Minibinder design against a Pseudomonas DUF6756 family protein

The starting design is a 90-residue minibinder modelled against a DUF6756 family protein from Pseudomonas. Nothing here was made or tested, so all structures and binding effects are predictions.

Target sequence: MQSNKTGTAVEFKGAGGSKIAYDAPHTDMDPKSGHDKPHIAWQTAGKRQKNEINVDVVIEGTLHTLALSTPIALIKSEEEMNTNNLSLVDELSLAFSKQHLPCKEPENKDTILSKIKSTFVKGNPRAWWLSFSKTPIIQVFDDNSGHLHLSELAPANTKDIWLIVDEDNESKLIFSAPLEKVPNILEDCRYFEYYIVNKELTWILAENDHGDLLFSEKLDK

Starting design: QSNKIYMRIDLKGEDFERMSEEQSIKLVRRIVDEVLYELKYRMAGLLTERQREMVDQARRGYDEEISYDPETKTWNVVLTPLPGGRRRRR

In silico complex, binder last:
Amino acid sequence: MQSNKTGTAVEFKGAGGSKIAYDAPHTDMDPKSGHDKPHIAWQTAGKRQKNEINVDVVIEGTLHTLALSTPIALIKSEEEMNTNNLSLVDELSLAFSKQHLPCKEPENKDTILSKIKSTFVKGNPRAWWLSFSKTPIIQVFDDNSGHLHLSELAPANTKDIWLIVDEDNESKLIFSAPLEKVPNILEDCRYFEYYIVNKELTWILAENDHGDLLFSEKLDK
Amino acid sequence: QSNKIYMRIDLKGEDFERMSEEQSIKLVRRIVDEVLYELKYRMAGLLTERQREMVDQARRGYDEEISYDPETKTWNVVLTPLPGGRRRRR
């Protein structure tokens, strides 16, 4: 990767014609100096706003300075701004493919999600795991390894399940997968909160934003 | 400690002044991910081999501590790369 982008613009299109451009200082050839700033300039469609994001980064005592100038493009394009330059959907697609699984949401997704919510969640919490109708069993993981222990909390001989991905608490993705393959799928993706529900809707398993696993069940009468 | 990555983030502009604290923290988290991307793919030549390893590990997962310094009007972030690769969020 060439660090010198001075005089060379790289454009990325966002929604509505937004653009991203990078401009790297010539002194990027001195990896230990860290005193010059690369610049990122963004335009949004219809309105130009002057916003500046300046970041000082220290790694092993070495200072690196970056200028990022456009928060709207960061908000508008999940596909351009993921950890591996992939959208969440693209990450999931690749992860499922590596497990030889189709990455397709069911046609009746909204109906399934609504039934799951009404079965396991009381009220309208920002995240389902905050308000399970039945008090959950919680297993704490201090090392973020909870996703490797799913079979310890799920009922024995669990096979196909609903995997529900809830990165931002705004909309959920839902896929069918064998439970045994879920740990490998999650290892290939960025971190997100998720739920696992059996197809009969009798139990739910979650990993929350603290890395804990929560297990709950459908209420008995 | 030497395995930590420190960031000071200065947000200047009218769009940032309108944001709630919750919105600002979400933006700061996205900026952290973008900075790690820039370090990995655009600025790798400025990093030693050890520093590149730290960035790679952080991109797979980190613990974060985020605070706002009202005196300097900047966000401070401390990242601790996680051996397991999955980051924890608050």
């Amino acid at each position: 990767m060439q660090s010198n982008k001075t005089g060379t613009a790289v454009e990325f299109k966002g929604a509505g014609g937004s653009k991203i451009a990078y401009d790297a200082p010539h002194t990027d050839m001195d990896p230990k100096s860290g005193h010059d700033k690369p610049h990122i300039a963004w335009q949004t469609a219809g309105k130009r706003q002057k916003n500046e994001i300046n970041v000082d980064v220290v790694i092993e005592g070495t200072l690196h300075t970056l200028a990022l100038s456009t928060p709207i493009a960061l908000i508008k394009s999940e596909e351009e701004m993921n950890t591996n330059n992939l959208s969440l959907v693209d990450e999931l697609s690749l992860a499922f493919s590596k497990q030889h699984l189709p990455c397709k949401e069911p046609e009746n997704k909204d109906t399934i999600l609504s039934k799951i919510k009404s079965t396991f969640v009381k009220g309208n919490p920002r995240a389902w795991w905050l308000s399970f109708s039945k008090t959950p069993i919680i297993q704490v993981f201090d090392d973020n390894s909870g996703h490797l222990h799913l079979s310890e909390l799920a009922p024995a001989n669990t096979k196909d399940i609903w995997l529900i991905v809830d990165e931002d608490n705004e909309s959920k993705l839902i896929f069918s997968a064998p439970l045994e393959k879920v740990p490998n799928i999650l290892e290939d993706c960025r971190y997100f909160e998720y739920y696992i529900v059996n197809k009969e809707l009798t139990w739910i398993l979650a990993e929350n934003d603290h890395g804990d696993l929560l297990f709950s069940e459908k209420l008995d009468k | 400690q030497s395995n930590k990555i420190y960031m000071r983030i200065d947000l200047k502009g009218e769009d940032f002044e309108r944001m709630s604290e919750e919105q600002s923290i979400k933006l700061v988290r996205r900026i952290v991910d973008e900075v790690l991307y820039e370090l990995k793919y655009r600025m790798a030549g400025l990093l030693t081999e050890r520093q590149r390893e730290m960035v790679d590990q952080a991109r797979r997962g980190y613990d974060e501590e985020i605070s706002y310094d009202p005196e300097t009007k900047t966000w401070n972030v401390v990242l601790t790369p996680l051996p397991g690769g999955r980051r924890r969020r608050r």

The binder's first strand pairs with target residues E52 to V58 through backbone hydrogen bonds, while I5, M7, I9 and L11 rest on target I59, V57, V55 and I53. Its second helix lies against target I53, V55 and L66, and its third reaches target I59 and E60. Below, residues belong to the binder unless marked as the target's.

Round 1. R89Y replaces a tail arginine that rests on target Y191. Versus the starting design, the variant is predicted to bind about equally well. The pose shifts and the tyrosine finds no lasting partner, so the old contact probably contributes little. The mutation is not kept.

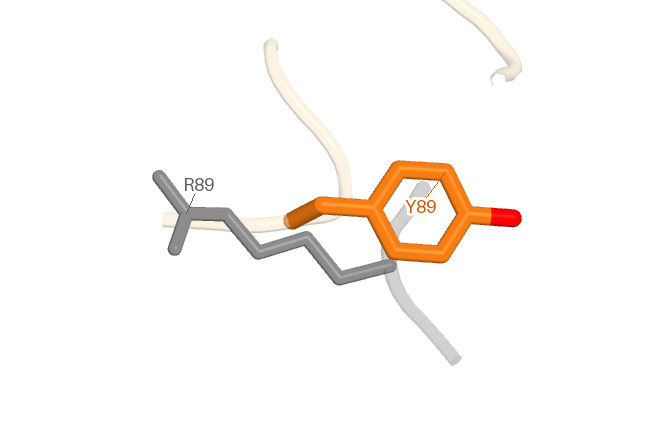
R89Y, with no target residue near enough to draw; close-ups show old side chains in gray, new ones in orange and target residues in blue. Only one of the repeated predictions is pictured each time, with dashes for its possible hydrogen bonds; the text follows the consensus of the predictions, so the two can differ.

Round 2. L27V, R50N and R89K change a leucine that grazes target L74, an arginine salt-bridged to target E60, and the tail arginine on target Y191. One would expect this variant to bind about as tightly as the starting design. V27 still grazes target L74, N50 hydrogen-bonds to target E60, and K89 loses contact. New salt bridges, from R8 to target D56 and D33 to target R126, may offset the lost one. The starting design stays.

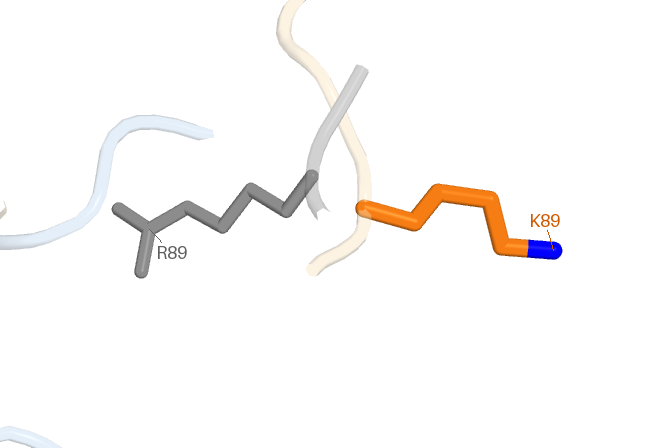
R89K, with no target residue within drawing range.

Round 3. I9R, L27F and R30M alter the strand residue on target V55, the leucine near target L74, and an arginine bonded to that same leucine's backbone on the target. Predicted binding is diminished, and the set is dropped. The variant has no reliable placement. A charge forced against a valine is a plausible cause, though the three mutations cannot be separated.

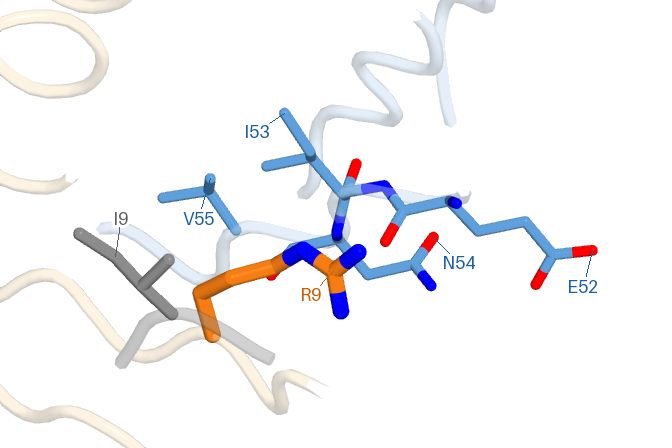
I9R placed on the earlier pose, beside target E52, I53, N54 and V55.

Round 4. Y37F removes the hydroxyl from a second-helix tyrosine that lies against target N85. The variant is predicted to associate more readily and becomes the working design. The pose shifts, and F37 settles among target W129, L130, I138 and L214. This hydrophobic pocket probably suits a bare ring, since burying a hydroxyl costs it its hydrogen bonds to water.

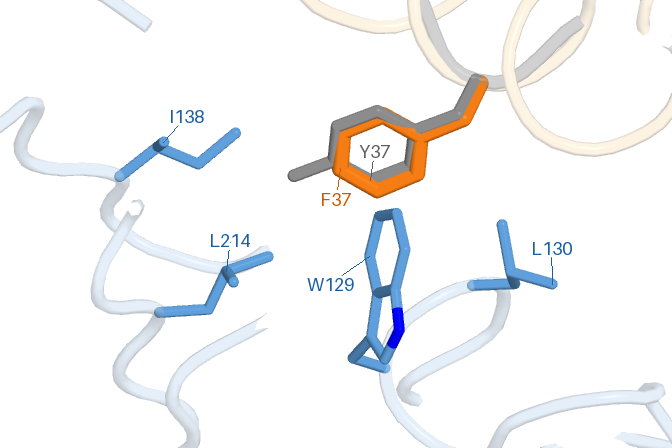
Y37F with target W129, L130, I138 and L214.

Round 5. V35T changes a valine lying on target V55 and L66, and T74E changes a third-strand residue off the interface. The computed verdict is a gain, and both carry forward. T35 keeps only target L66, and E74 makes no lasting contact. M19 reaches target L74, while R29 replaces R30 beside the like-charged target R126. These contacts do not clearly explain the gain.

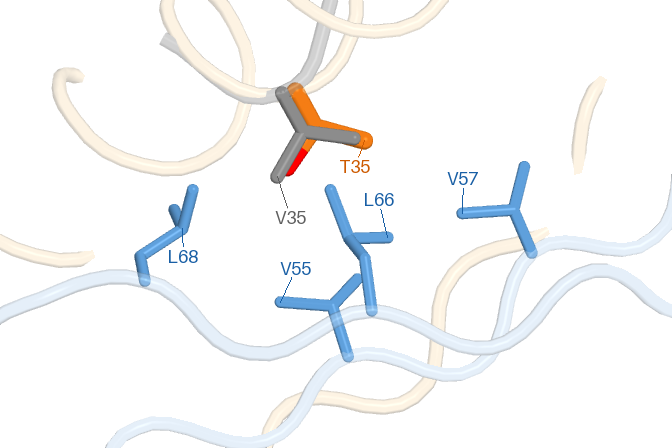
V35T with target V55, V57, L66 and L68.

Round 6. S24K and S67T change two serines off the interface, and I31T changes an isoleucine resting on target I53 and L68. The predicted binding outlook is negative, so the working design stands. K24 and T67 find no partners, and T31 only brushes target I53, V55 and L68. D15 and F16 also leave target L74. Thinner hydrophobic packing may contribute, but no single mutation can be blamed.

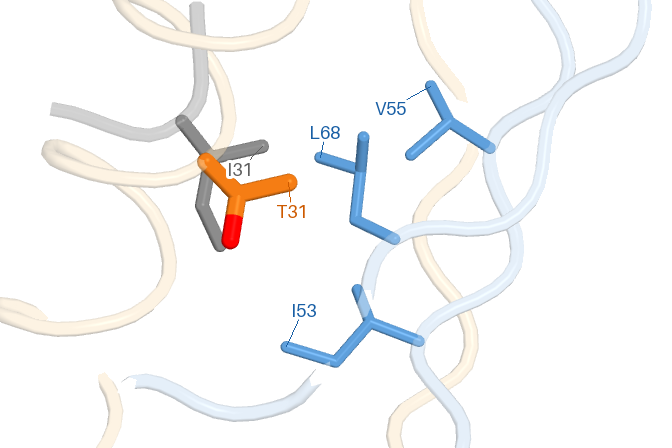
I31T with target I53, V55 and L68.

Round 7. F37Y restores the hydroxyl to the ring seated among target W129, L130, I138 and L214. Versus the working design, it is predicted to bind far worse and is discarded. The tyrosine keeps most of these neighbours but loses target I138 as the pose shifts. This agrees with round 4 and suggests that the pocket tolerates a polar tip poorly.

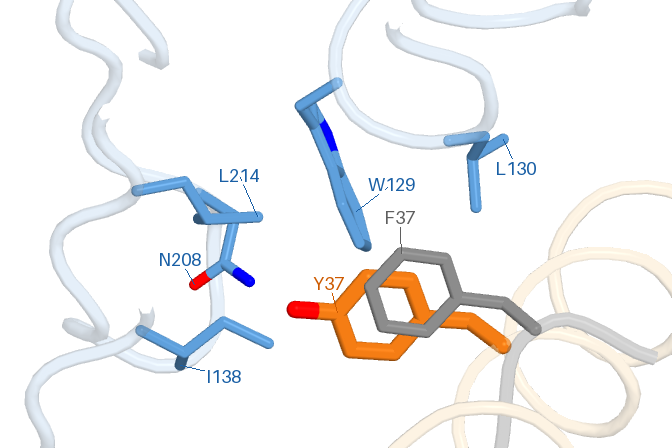
F37Y with target W129, L130, I138, N208 and L214.

Round 8. D10N, M19L and F37K change a strand residue paired with target N54, a methionine on target L74, and the pocket phenylalanine. One would expect much weaker binding, and none is kept. The binder adopts a different pose, in which N10 retains the backbone pairing but L19 and K37 have no stable contacts. Lysine's poor match to a hydrophobic pocket is the likeliest cause, although it is not tested alone.

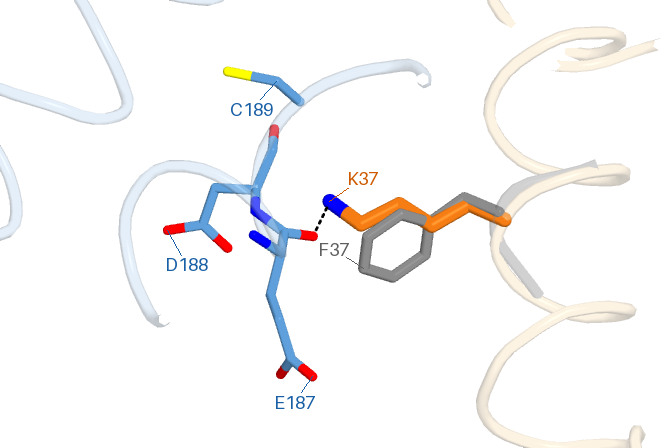
F37K with target E187, D188 and C189.

Round 9. S24K and I31T return, now with R86Q. Of the old residues, only I31 holds the target, at I53 and L68. Predicted binding is enhanced, and all three join the working design. T31 again makes only light contact, L27 moves onto target I53, and neither K24 nor Q86 engages. This variant differs from that of round 6 only at positions 67 and 86, both off the interface, so the contacts do not explain the reversal. Threonine at 31 is at least tolerable.

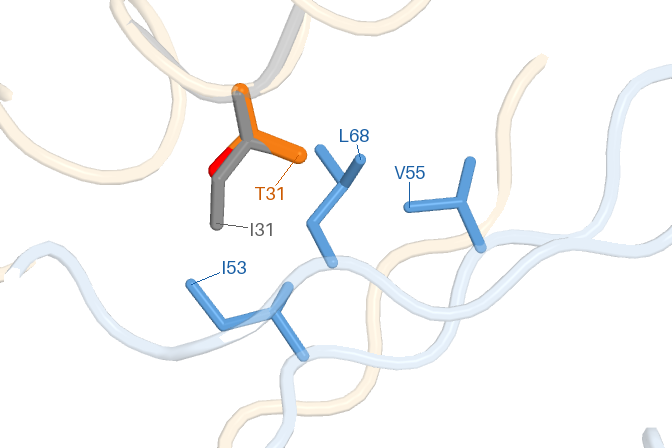
I31T with target I53, V55 and L68.

Round 10. E21H changes a second-helix glutamate with no regular target partner. The variant is predicted to associate about as readily as the working design, which is retained. The histidine just grazes target F12 in a shifted pose, probably too lightly to matter.

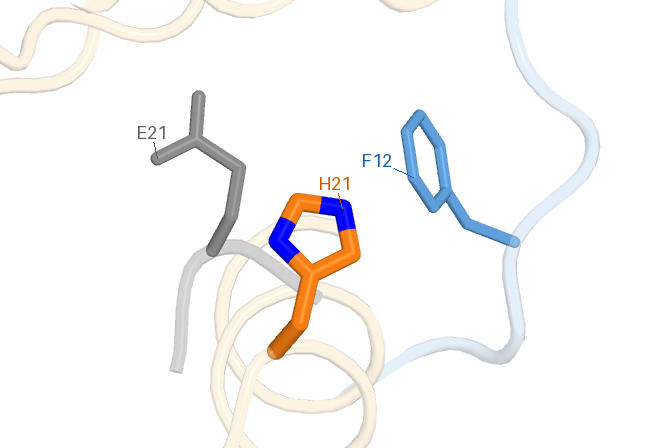
E21H with target F12.

Round 11. F16Y adds a hydroxyl to a first-helix ring that rests on target I53 and T70. The computed verdict is a gain, and the mutation carries forward. Y16 keeps both contacts and hydrogen-bonds to target T70, while D33 comes to lie on target L130. The hydroxyl has a polar partner here, which may be why tyrosine suits this position better than 37.

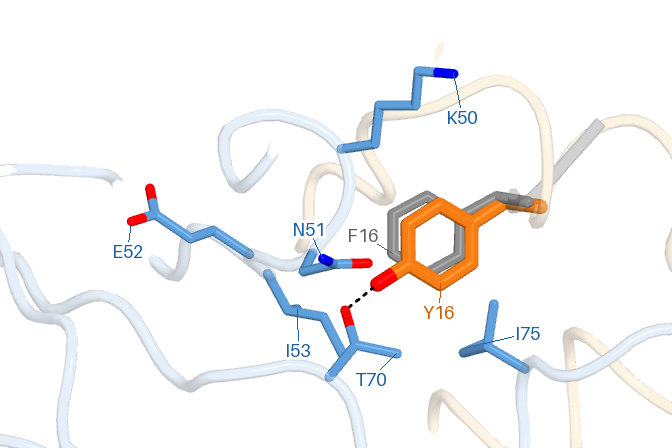
F16Y with target K50, N51, E52, I53, T70 and I75.

Round 12. K12E and R90E reverse two loop charges off the interface. E38K reverses a glutamate that lies on target L66 and L68, close to the acidic target D212. The predicted outlook is positive, and all three are adopted. K38 keeps both leucine contacts without the repulsion, a plausible but unisolated source of the gain. E12 and E90 stay unengaged. As the pose shifts, R30 bonds to the backbone of target E167 and Y16 loses target T70, so the bond from round 11 appears dispensable.

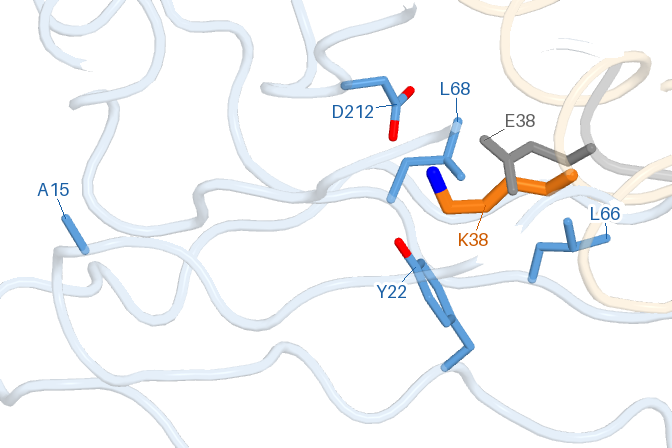
E38K with target A15, Y22, L66, L68 and D212.

Round 13. F37L replaces the ring that now contacts target W129, I138, D212 and L214. Versus the working design, it is predicted to bind far worse and is set aside. Leucine only skims target I138, N208 and D212. Hydrophobicity alone seems insufficient, and the pocket probably needs the reach and flat face of an aromatic ring.

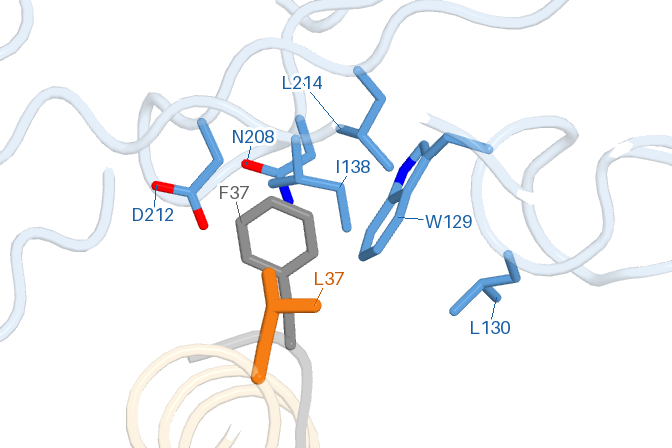
F37L with target W129, L130, I138, N208, D212 and L214.

Round 14. L11F, D33V and R87T change a leucine on target I53, an aspartate that salt-bridges target R126 and lies on target W129 and L130, and a tail arginine on target N124. One would expect much weaker binding, and the working design is unchanged. No dependable pose emerges. Losing the salt bridge or crowding the end of the paired strand could each be responsible.

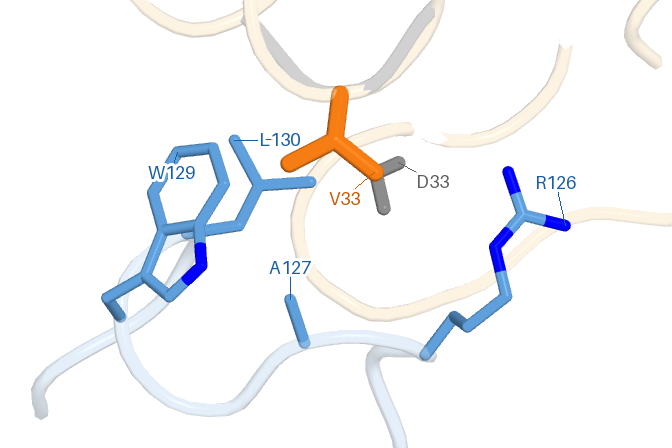
D33V placed on the earlier pose, beside target R126, A127, W129 and L130.

Round 15. R59E replaces a third-helix arginine that lies on target L130 and hydrogen-bonds to its backbone. Predicted binding is greatly diminished, so the arginine stays. Glutamate hardly reaches target L130, and R29 loses its contacts with target R126 as the pose shifts. A shorter, acidic side chain cannot donate a hydrogen bond to a backbone carbonyl, which probably accounts for part of the loss.

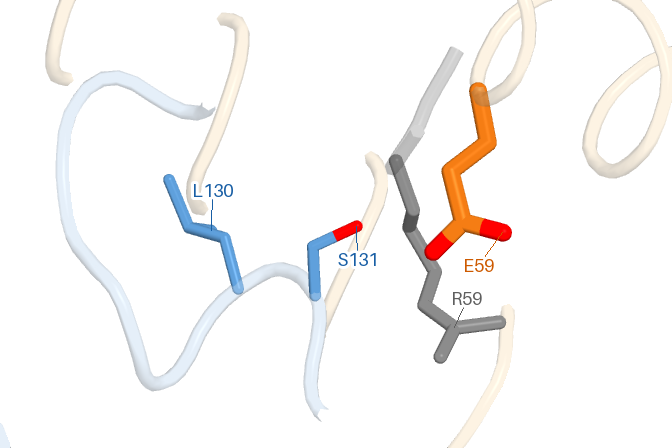
R59E with target L130 and S131.

Round 16. R42N, R59M and E74T change an arginine skimming target I138 and V140, the arginine bonded to target L130, and a glutamate off the interface. The variant is predicted to associate less readily and is not kept. N42 rests on target I20, and T74 stays unengaged. M59 preserves the packing on target L130 without the hydrogen bond. The milder loss than in round 15 would fit both interactions mattering, though the other mutations blur the comparison.

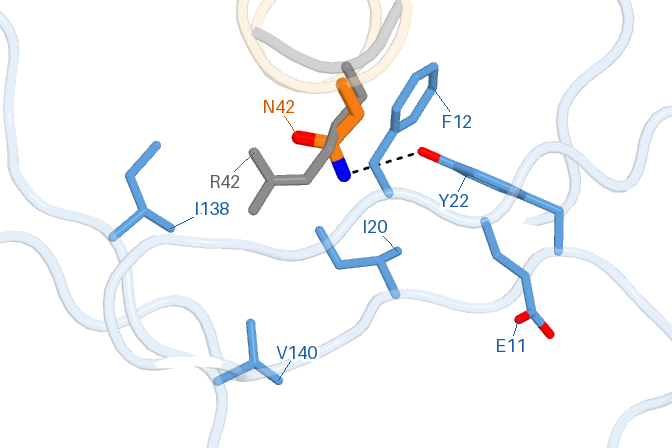
R42N with target E11, F12, I20, Y22, I138 and V140.

Round 17. R8Q, R30E and L36F change a strand residue paired with target D56, an arginine in an acidic patch, and a leucine on target L130. That arginine salt-bridges target E193 and D209 and bonds to the backbone of target D166 and E167. The computed verdict is a loss, and the set is dropped. Q8 keeps the backbone pairing, F36 loses contact, and E30 rests on target R126 with its charge near target D209. Trading salt bridges for repulsion is a likely contributor, as is the lost packing at 36.

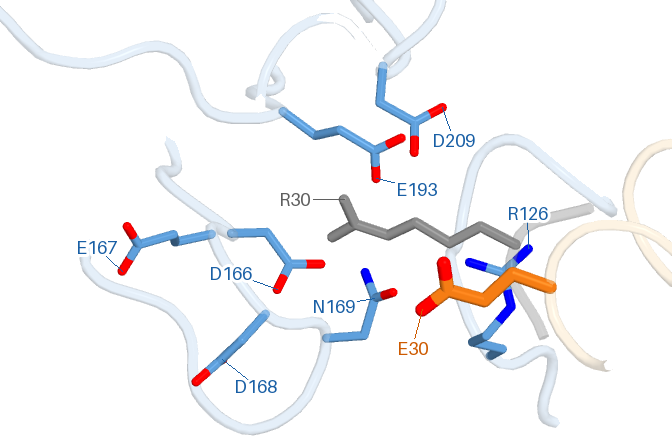
R30E with target R126, D166, E167, D168, N169, E193 and D209.

The best design is the one from round 12, which has a confidently modelled interface and is predicted to bind far better than the start. It carries K12E, F16Y, S24K, I31T, V35T, Y37F, E38K, T74E, R86Q and R90E.

Final design: QSNKIYMRIDLEGEDYERMSEEQKIKLVRRTVDETLFKLKYRMAGLLTERQREMVDQARRGYDEEISYDPETKEWNVVLTPLPGGQRRRE

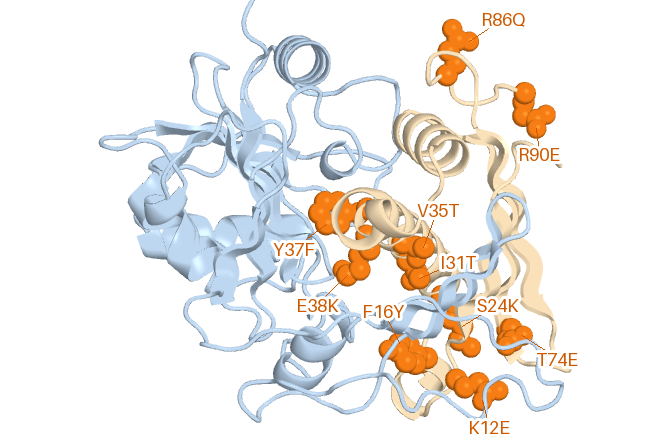
The final complex, with the target pale blue, the binder pale orange and side chains that differ from the start as orange spheres.

The predictions favor a binder that pairs a strand with target N54 to V58 and lays hydrophobic side chains at 5, 7, 9 and 11 along it. Their clearest preference is phenylalanine at 37, against target W129, I138 and L214, with tyrosine, leucine and probably lysine to be avoided. Single mutations also support arginine over glutamate at 59, beside target L130, and tyrosine over phenylalanine at 16, on target I53.

Less certainly, because the mutations come in groups, the predictions favor arginine at 30 for target E193 and D209, aspartate at 33 for target R126, leucine at 36 on target L130, and lysine at 38 near target D212. They argue against acids facing the target's acidic patches, and against charge at 9 or extra bulk at 11.